The binder covers a mostly helical patch of a bacterial 2-deoxy-D-gluconate 3-dehydrogenase, where small alanines lie among charged side chains and loops border the site. The binder is a nanobody, numbered here sequentially along its chain rather than by an antibody scheme.

Target sequence: MDYKNMMDFRGKSVLITGGTGGIGGELARAFASCGAKVAITGRNMEAAKAVLADCRALNAEACFVSCDLLKTESIPTMVAECIDRLGRIDILCNHAGFNNRKPALEYTESEWDRLLDVDLKAVFFTAAAVARRMVDNGVRGKIINTSSVSSARGHKNLAAYAAAKGGIRQLTKVLAHEWAEYGINVNAVAPGYVVTPQTERYLSDQATRDKLLAHIPLARFGRPCDVAATALFLASEGASYITGQTVFVEGGRLID

Starting nanobody: QVQLVESGGALVQPGGSLRLSCAASGFTLSNSFLRWYRQAPGKEREWVAGMNGDTGVTSYEDSVKGRFTISRDDARNTVYLQMNSLKPEDTAVYYCNVYLGIEYWGQGTQVTVSS

Predicted structure:
């Protein structure tokens, strides 16, 4: 094993769903900095421009592929386009998702369906579409799903989100088991409270901040790079014997 | 603490030139991504130019390519945007932005291109 060069992704192509900012943008930069070609997906090209520019400034090939993950039938088309642009997909970061915090008794069926369609259903169908291409082309690839601490802890107002992220945790095990015969590793990263443009307002409220930090032994919120570093490792050849696992990146939040 | 202070915004006639400055403190320009954004009235903020703080590699939005140049002065810890051949559609508030694992923003400086 060449331990010092395990994070060399030259010759690898990475697809990142939800790669336009926050943790997804940092995943894109992290793989680009290690020599990978990167495709990011999303609904808005304008939101992707800074991340794409950063990746190209790291001397990486980078592209954007538009996809509405609510339209499951468009997922195979998006995957095909990513392969056309990158030549292959070696690594999938199944990161796209959103949250809708509200009391369980206030959830409508349409709000439930929308969250589950993006945060769980699309994760499965994107993984399946990518794995099909990996199998057909003999690629012994890596799939990293984004779960959450909400997959392991029942916080109020997160019923649909926790169901989706718990589903990802179990789905990761099933897909790892089924795709082991193809040499495909399937794992998840499960972030805690990470500071991003999307979470900044929630985490900046003083009462919320004090309450959340009181339960985090490392005494800070996470950064996108804390999550991306774990994803890089799980995508590396150093992690080839790790499959079906969910790695929590949460500052110790879950230990009590 | 990272701070970014833009200056140099002004009223300029079409075809004119202007240089924006972004004085940075609390970090060195290496190990970061340096960026300029702009926001025209009634529009979303849009990326304009970027630079890898380690390598100096630059990139530009298509509409400004060849007219705008991002640069830096490490001794003054300052990022610049040189804007040439200005057009009325370049009218916007211009923001300095730095990515250091999270994004930091300046308060913006107004550029108006009008006769």
């Amino acid at each position: 094993m060449d331990y010092k060069n395990m994070m060399d992704f030259r010759g690898k192509s990475v697809l990142i769903t939800g790669g336009t900012g926050g943790i997804g943008g940092e995943l894109a930069r992290a793989f680009a900095s290690c020599g990978a070609k990167v495709a990011i997906t999303g609904r808005n090209m304008e939101a992707a421009k800074a991340v794409l520019a950063d990746c190209r400034a790291l001397n990486a090939e980078a592209c954007f592929v538009s996809c509405d993950l609510l339209k499951t039938e468009s997922i195979p088309t998006m995957v095909a386009e990513c392969i056309d642009r990158l030549g292959r997909i070696d690594i999938l970061c199944n990161h796209a998702g959103f949250n809708n915090r509200k009391p369980a008794l206030e959830y409508t069926e349409s709000e439930w369906d929308r969250l589950l369609d993006v945060d769980l259903k699309a994760v499965f169908f994107t993984a399946a579409a990518v794995a099909r291409r990996m199998v057909d082309n003999g690629v012994r690839g890596k799939i990293i799903n984004t779960s959450s601490v909400s997959s392991a802890r029942g916080h109020k107002n997160l019923a649909a989100y926790a169901a989706a992220k718990g589903g990802i945790r179990q789905l990761t095990k099933v897909l790892a088991h089924e795709w082991a015969e193809y040499g495909i590793n399937v794992n998840a990263v499960a972030p805690g409270y990470v500071v991003t443009p999307q979470t900044e307002r929630y985490l900046s409220d003083q009462a919320t901040r004090d309450k959340l930090l009181a339960h985090i032994p490392l005494a800070r919120f996470g950064r996108p790079c804390d999550v991306a570093a774990t994803a890089l490792f799980l995508a590396s050849e150093g992690a080839s014997y790790i499959t079906g696992q969910t790695v929590f990146v949460e500052g110790g939040r879950l230990i009590d | 603490q990272v701070q970014l202070v833009e200056s140099g915004g002004a009223l300029v006639q079409p075809g004119g030139s202007l240089r924006l400055s972004c004085a940075a403190s609390g970090f060195t320009l290496s190990n970061s991504f340096l960026r300029w954004y702009r926001q025209a009235p009634g529009k979303e903020r849009e990326w304009v130019a970027g630079m890898n703080g380690d390598t100096g590699v630059t990139s530009y939005e298509d509409s400004v390519k060849g007219r705008f140049t991002i640069s830096r002065d490490d001794a003054r810890n300052t990022v610049y945007l040189q804007m040439n051949s200005l057009k009325p559609e370049d009218t916007a508030v211009y923001y300095c932005n730095v990515y250091l694992g999270i994004e930091y923003w300046g308060q913006g400086t107004q550029v108006t291109v009008s006769s």

On the target, Glu26 and Arg29 lie near a helix that runs from Glu46 to Leu58 and presents Lys49, Ala50, Ala53, Asp54 and Ala57. The nanobody meets this surface with all three CDR loops and part of its framework. Each candidate is made from the best design so far, called the parent, and compared with it. None of these molecules has been made or assayed, so every structure and binding effect is a computed prediction.

## Candidate 1: T58S and G101D

The binder's Thr58, in CDR2, has no lasting contact with the target, while Gly101, in CDR3, only grazes the target's Pro224. Probably, T58S and G101D together leave the binder binding the target more tightly.

Ser58 still makes no steady contact, but Asp101 packs against the target's Arg223. An acidic side chain may suit that basic neighbor, although no salt bridge is seen and neither substitution can be credited alone. This candidate becomes the parent.

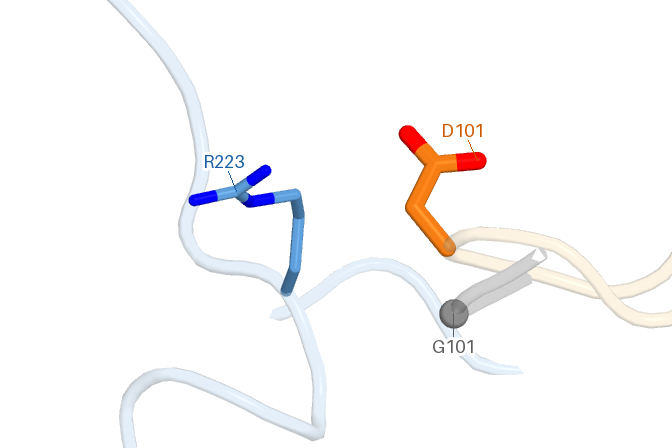
G101D beside the target's Arg223, with the old residue in gray, the new side chain in orange and the target in blue. Throughout, dashed lines are the polar contacts of just the one model drawn; a bond that most other predictions lack is treated as absent in the text.

## Candidate 2: R35F

The binder's Arg35, in CDR1, forms a salt bridge with the target's Asp54 and packs on Ala50, while lying near the like-charged Arg29. The R35F substitution is predicted to reduce affinity sharply.

No reliable bound arrangement emerges. Phenylalanine cannot hydrogen-bond to Asp54 and may leave that carboxylate covered without a partner. The parent keeps Arg35.

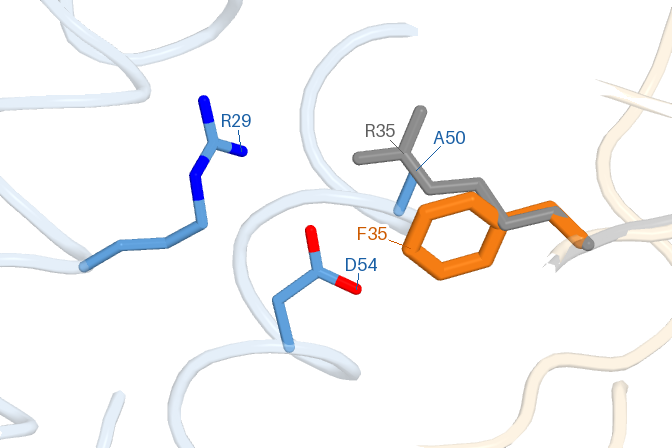
R35F overlaid on the parent's pose, with the target's Arg29, Ala50 and Asp54.

## Candidate 3: F33Q and R35Y

The binder's Phe33, also in CDR1, packs against the target's Arg29, Asp54 and Leu58, and Arg35 pairs with that same Asp54. Once F33Q and R35Y are made, the binder is expected to grip the target far more loosely than the parent does.

The model cannot place this binder with confidence. Losing both the nonpolar ring and the salt bridge could explain that, but the two effects cannot be separated. Neither substitution is kept.

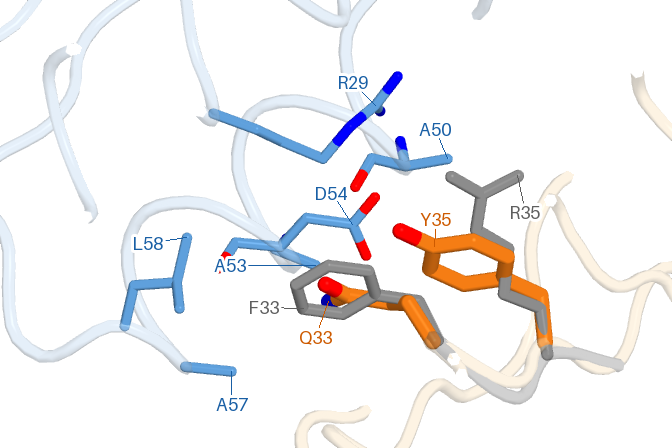
F33Q and R35Y overlaid on the parent's pose, with the target's Arg29, Asp54, Leu58 and nearby alanines.

## Candidate 4: F33K

Here only the binder's Phe33 changes, exchanging the ring that rests on the target's Arg29, Asp54 and Leu58 for lysine. Probably, F33K leaves the binder binding much less tightly.

Again there is no dependable pose. Lysine might seem a partner for Asp54, but it lacks the flat nonpolar face and would bring positive charge toward Arg29. Phe33 stays.

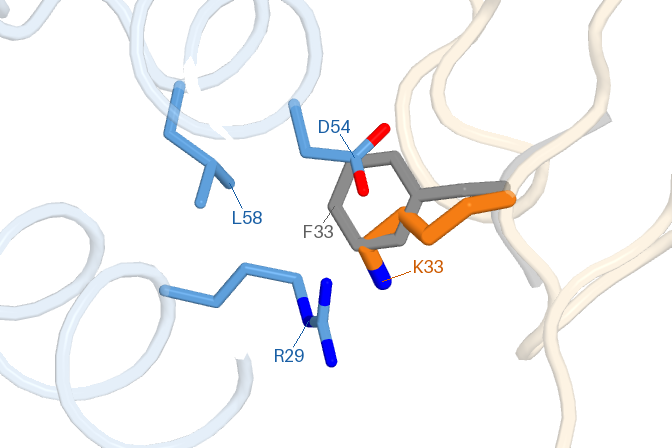
F33K with the target's Arg29, Asp54 and Leu58.

## Candidate 5: F33V and D101H

This candidate alters the binder's Phe33, packed on the target's Arg29, Asp54 and Leu58, along with Asp101, packed on Arg223. The paired F33V and D101H substitutions are predicted to reduce affinity greatly.

The bound position becomes uncertain. Valine may be too short to replace the ring, and histidine removes a negative charge near Arg223, but this candidate cannot apportion the loss. The parent is unchanged.

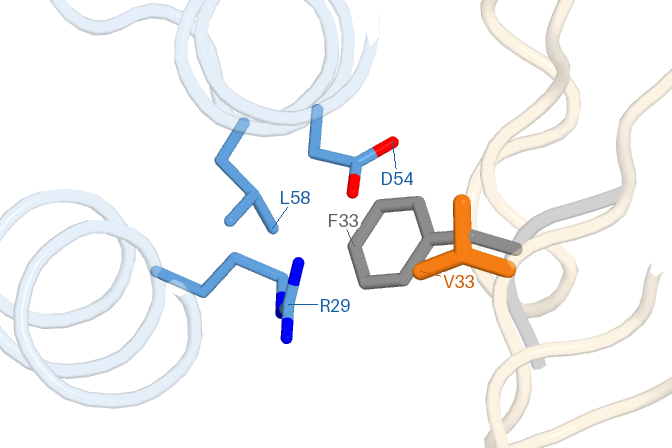
F33V with the target's Arg29, Asp54 and Leu58.

## Candidate 6: D101V

The binder's Asp101, which lies against the target's Arg223, now changes alone to a nonpolar residue of similar size. Once D101V is made, the binder is expected to grip more loosely than the parent does.

Val101 still packs on Arg223, and the binder's Asn52 gains packing on the target's Ala57. Since contact survives, the loss suggests that aspartate's charge or polarity matters here. Asp101 is retained.

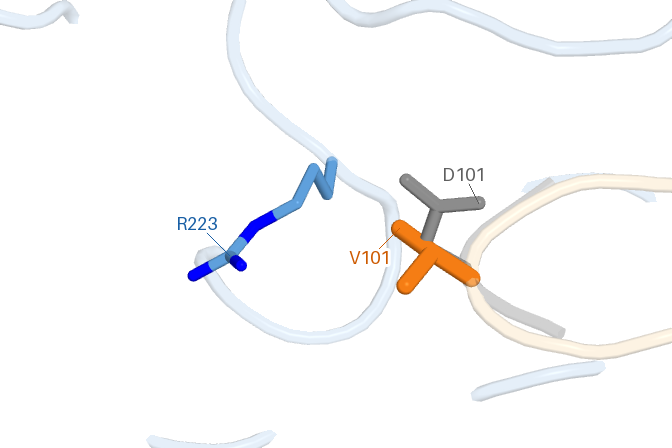
D101V with the target's Arg223.

## Candidate 7: R35L

Leucine replaces the binder's Arg35, which touches the target's Ala50 and pairs with Asp54 close to Arg29. Probably, R35L leaves the binder binding far less tightly.

No convincing complex is modelled. Like phenylalanine, leucine removes the charge near Arg29 but offers Asp54 nothing, which suggests that this position needs a polar partner for the carboxylate. The substitution is dropped.

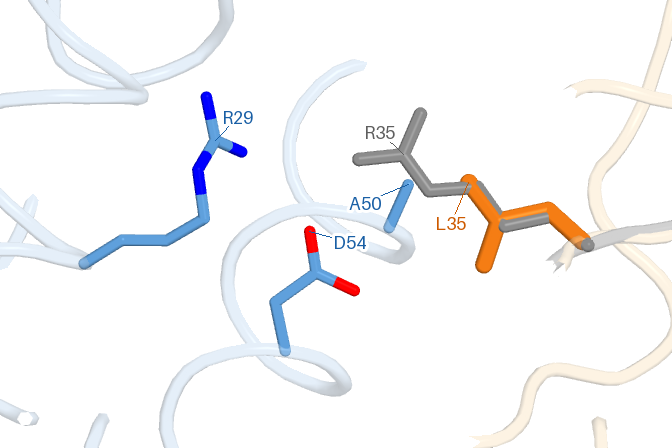
R35L overlaid on the parent's pose, with the target's Arg29, Ala50 and Asp54.

## Candidate 8: T55R

The binder's Thr55, in CDR2, only brushes the target's Ala57. The T55R substitution is predicted to reduce affinity substantially.

Yet Arg55 packs on the target's Leu58 and hydrogen-bonds to its backbone, while the binder's Asn52 gains packing on Ala57. These contacts do not explain the loss, and they show why added contacts alone are a poor guide. Thr55 stays.

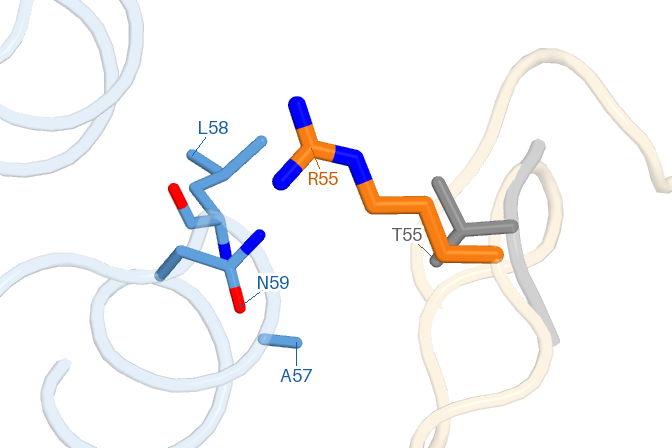
T55R with the target's Ala57, Leu58 and Asn59.

## Candidate 9: S59V

The binder's Ser59, in CDR2, makes only glancing contact with the target's Ala53. Once S59V is made, the binder is expected to grip the target more tightly than the parent does.

Val59 packs against the target's Ala53, Arg56 and Ala57, and the binder's Asn52 again gains packing on Ala57. Small alanines leave room on the helix face, and valine's branched nonpolar side chain probably covers it better than serine can. This candidate becomes the parent, carrying T58S, S59V and G101D.

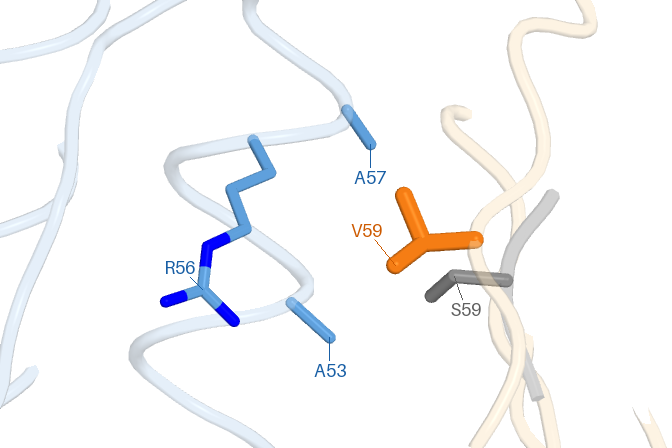
S59V with the target's Ala53, Arg56 and Ala57.

## Candidate 10: F33Y

This substitution adds just a hydroxyl to the binder's Phe33, where it meets the target's Arg29, Asp54 and Leu58. Probably, F33Y leaves the binder binding much less tightly.

Tyr33 packs on the same residues, so the contacts give no explanation. The site may have no room for the hydroxyl, or may bury it without a partner. The parent keeps phenylalanine.

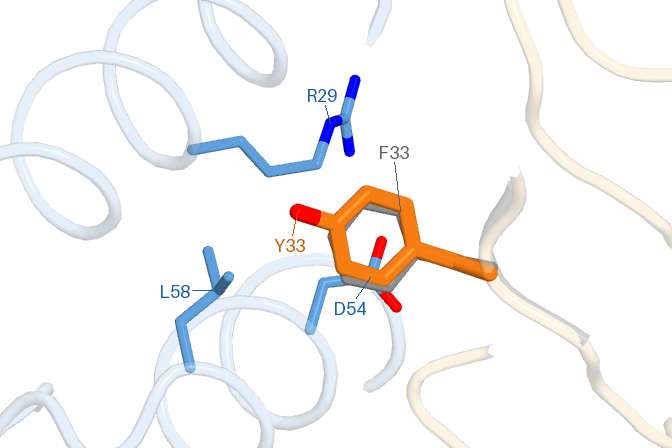
F33Y with the target's Arg29, Asp54 and Leu58.

## Candidate 11: Y99D

The binder's Tyr99, in CDR3, packs on the target's Glu26 and Arg29 and hydrogen-bonds to both. The Y99D substitution is predicted to reduce affinity severely.

Asp99 forms a salt bridge with Arg29, but it gives up tyrosine's packing and hydrogen bond to Glu26, and it sits near the target's like-charged Asp54. Repulsion and lost packing probably outweigh the new ion pair. Tyr99 remains.

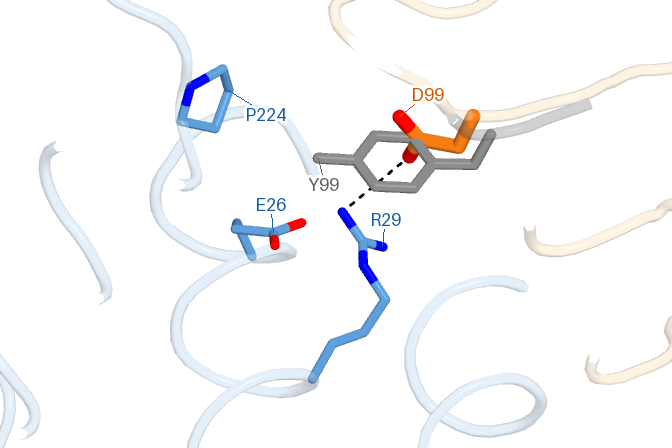
Y99D with the target's Glu26, Arg29 and Pro224.

## Candidate 12: R35K

Lysine preserves the charge of the binder's Arg35, which pairs with the target's Asp54, packs on Ala50 and lies near Arg29. Once R35K is made, the binder is expected to grip far more loosely than the parent does.

Lys35 keeps both the salt bridge and the unfavorable closeness to Arg29. The Ala50 packing disappears, as does a backbone hydrogen bond between the binder's Trp47 and the target's Glu46. Positive charge alone appears insufficient, perhaps because the shape of the polar group matters. Lysine is not kept.

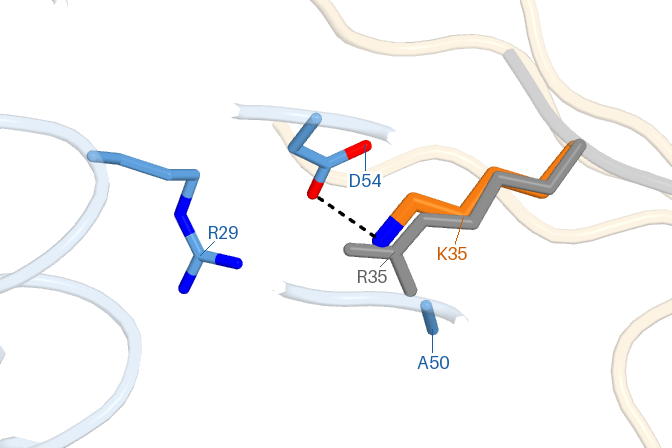
R35K with the target's Arg29, Ala50 and Asp54.

## Candidate 13: R35H

The binder's Arg35, paired with the target's Asp54 and flanked by Ala50 and Arg29, now becomes histidine. Probably, R35H leaves the binder binding the target more tightly.

His35 hydrogen-bonds to Asp54, and the like-charge encounter with Arg29 is gone. The Ala50 packing is lost, and the binder's Tyr99 loses its hydrogen bond to Arg29. Histidine is usually uncharged, so it plausibly satisfies Asp54 without repelling Arg29, a combination that lysine, leucine and phenylalanine cannot offer. This candidate becomes the parent.

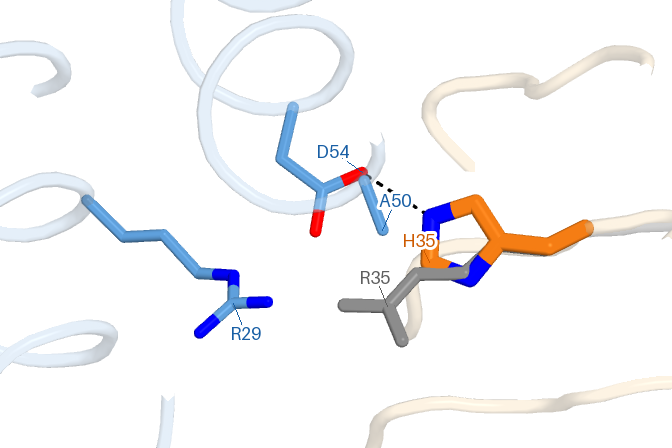
R35H with the target's Arg29, Ala50 and Asp54.

## Candidate 14: V57A

The binder's Val57, in CDR2, packs on the target's Ala57. The V57A substitution is predicted to be roughly neutral with respect to affinity.

The binder's new alanine maintains that contact, suggesting that valine's extra methyl groups contribute little. With no clear gain, the parent keeps Val57.

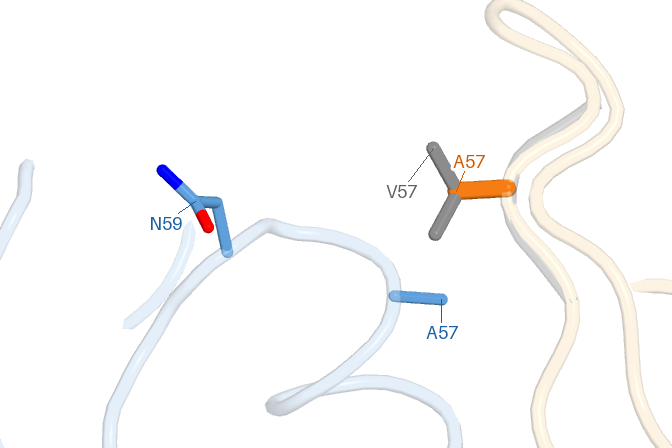
V57A in the binder, with the target's Ala57 and Asn59.

## Candidate 15: D54E

The binder has its own Asp54, in CDR2, which makes no steady contact with the target. Once D54E is made, the binder is expected to grip about as tightly as the parent does.

Glu54 also stays clear of the target, so lengthening the side chain while keeping its charge probably changes little. The parent stands.

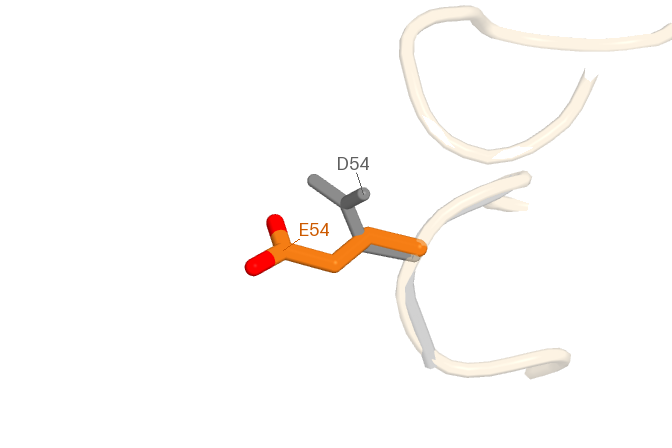
D54E in the binder, with no target residue near enough to draw.

## Candidate 16: F33V

Valine alone now replaces the binder's Phe33, which still packs on the target's Arg29, Asp54 and Leu58. Probably, F33V leaves the binder binding far less tightly.

No trustworthy pose results, even with Asp101 intact and Val59 and His35 present. Being nonpolar is apparently not enough, and the position seems to need the reach and shape of the phenyl ring. Phe33 is retained.

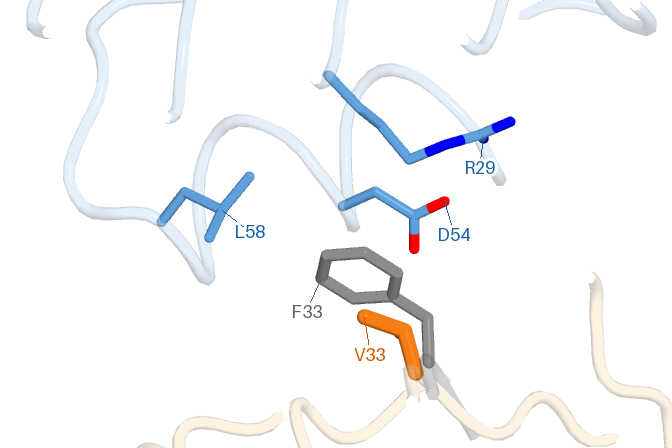
F33V with the target's Arg29, Asp54 and Leu58.

## Candidate 17: Y99M

In this parent, the binder's Tyr99 packs on the target's Glu26 and Arg29 and hydrogen-bonds only to Glu26. The Y99M substitution is predicted to leave affinity about the same.

Met99 loses the Glu26 contacts but still packs on Arg29. Set beside the aspartate result, this suggests that a sizable uncharged side chain against Arg29 matters more than the hydrogen bond. Tyr99 stays.

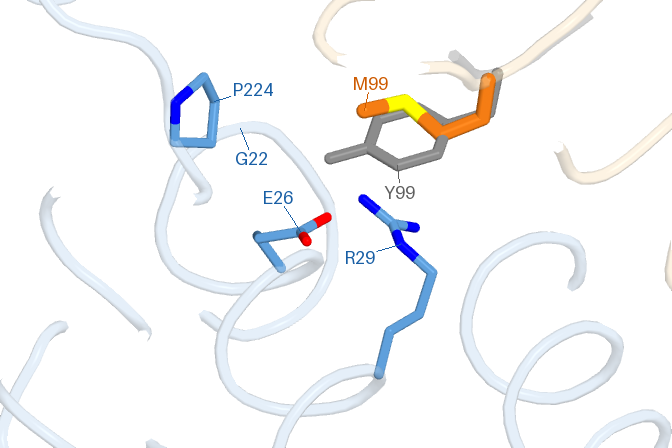
Y99M with the target's Gly22, Glu26, Arg29 and Pro224.

## The resulting design and its target

The best design is candidate 13, which carries R35H, T58S, S59V and G101D. It is predicted to bind far better than the starting nanobody, with a confidently modelled interface.

Final nanobody: QVQLVESGGALVQPGGSLRLSCAASGFTLSNSFLHWYRQAPGKEREWVAGMNGDTGVSVYEDSVKGRFTISRDDARNTVYLQMNSLKPEDTAVYYCNVYLDIEYWGQGTQVTVSS

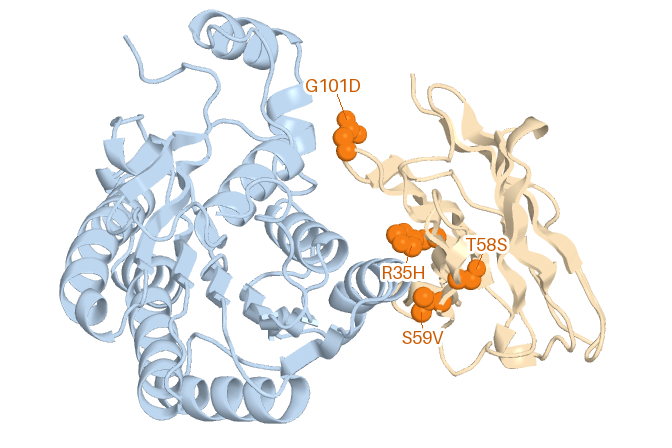
The whole final complex, with the target in pale blue, the binder in pale orange and the side chains that differ from the start as orange spheres.

The predictions favor a binder that fits closely around the target's Arg29 and Asp54. Binder position 33 calls for phenylalanine, as even tyrosine fares badly. Position 35 does best with histidine, a compact, usually neutral partner for Asp54. Position 99 accepts tyrosine or methionine against Arg29.

Along the target's alanine-rich helix, the predictions favor a small branched nonpolar residue at binder position 59, while position 57 accepts valine or alanine. The binder's Trp47 packs on Lys49, Ala50 and Ala53, its Glu61 pairs with Lys49, and its Asn52 hydrogen-bonds to the backbone of Ala57, though none of these positions was varied. At binder position 101, aspartate is preferred to valine, but its contact with Arg223 is not evident in the final model, where the neighboring Ile102 packs on the target's Val195.

The predictions argue against replacing the binder's Phe33, and against lysine or purely nonpolar residues at position 35, arginine at 55 and aspartate at 99. Where opposite charges sit so close together on the target, they favor well-fitted neutral side chains over a charge that attracts one neighbor while repelling the other.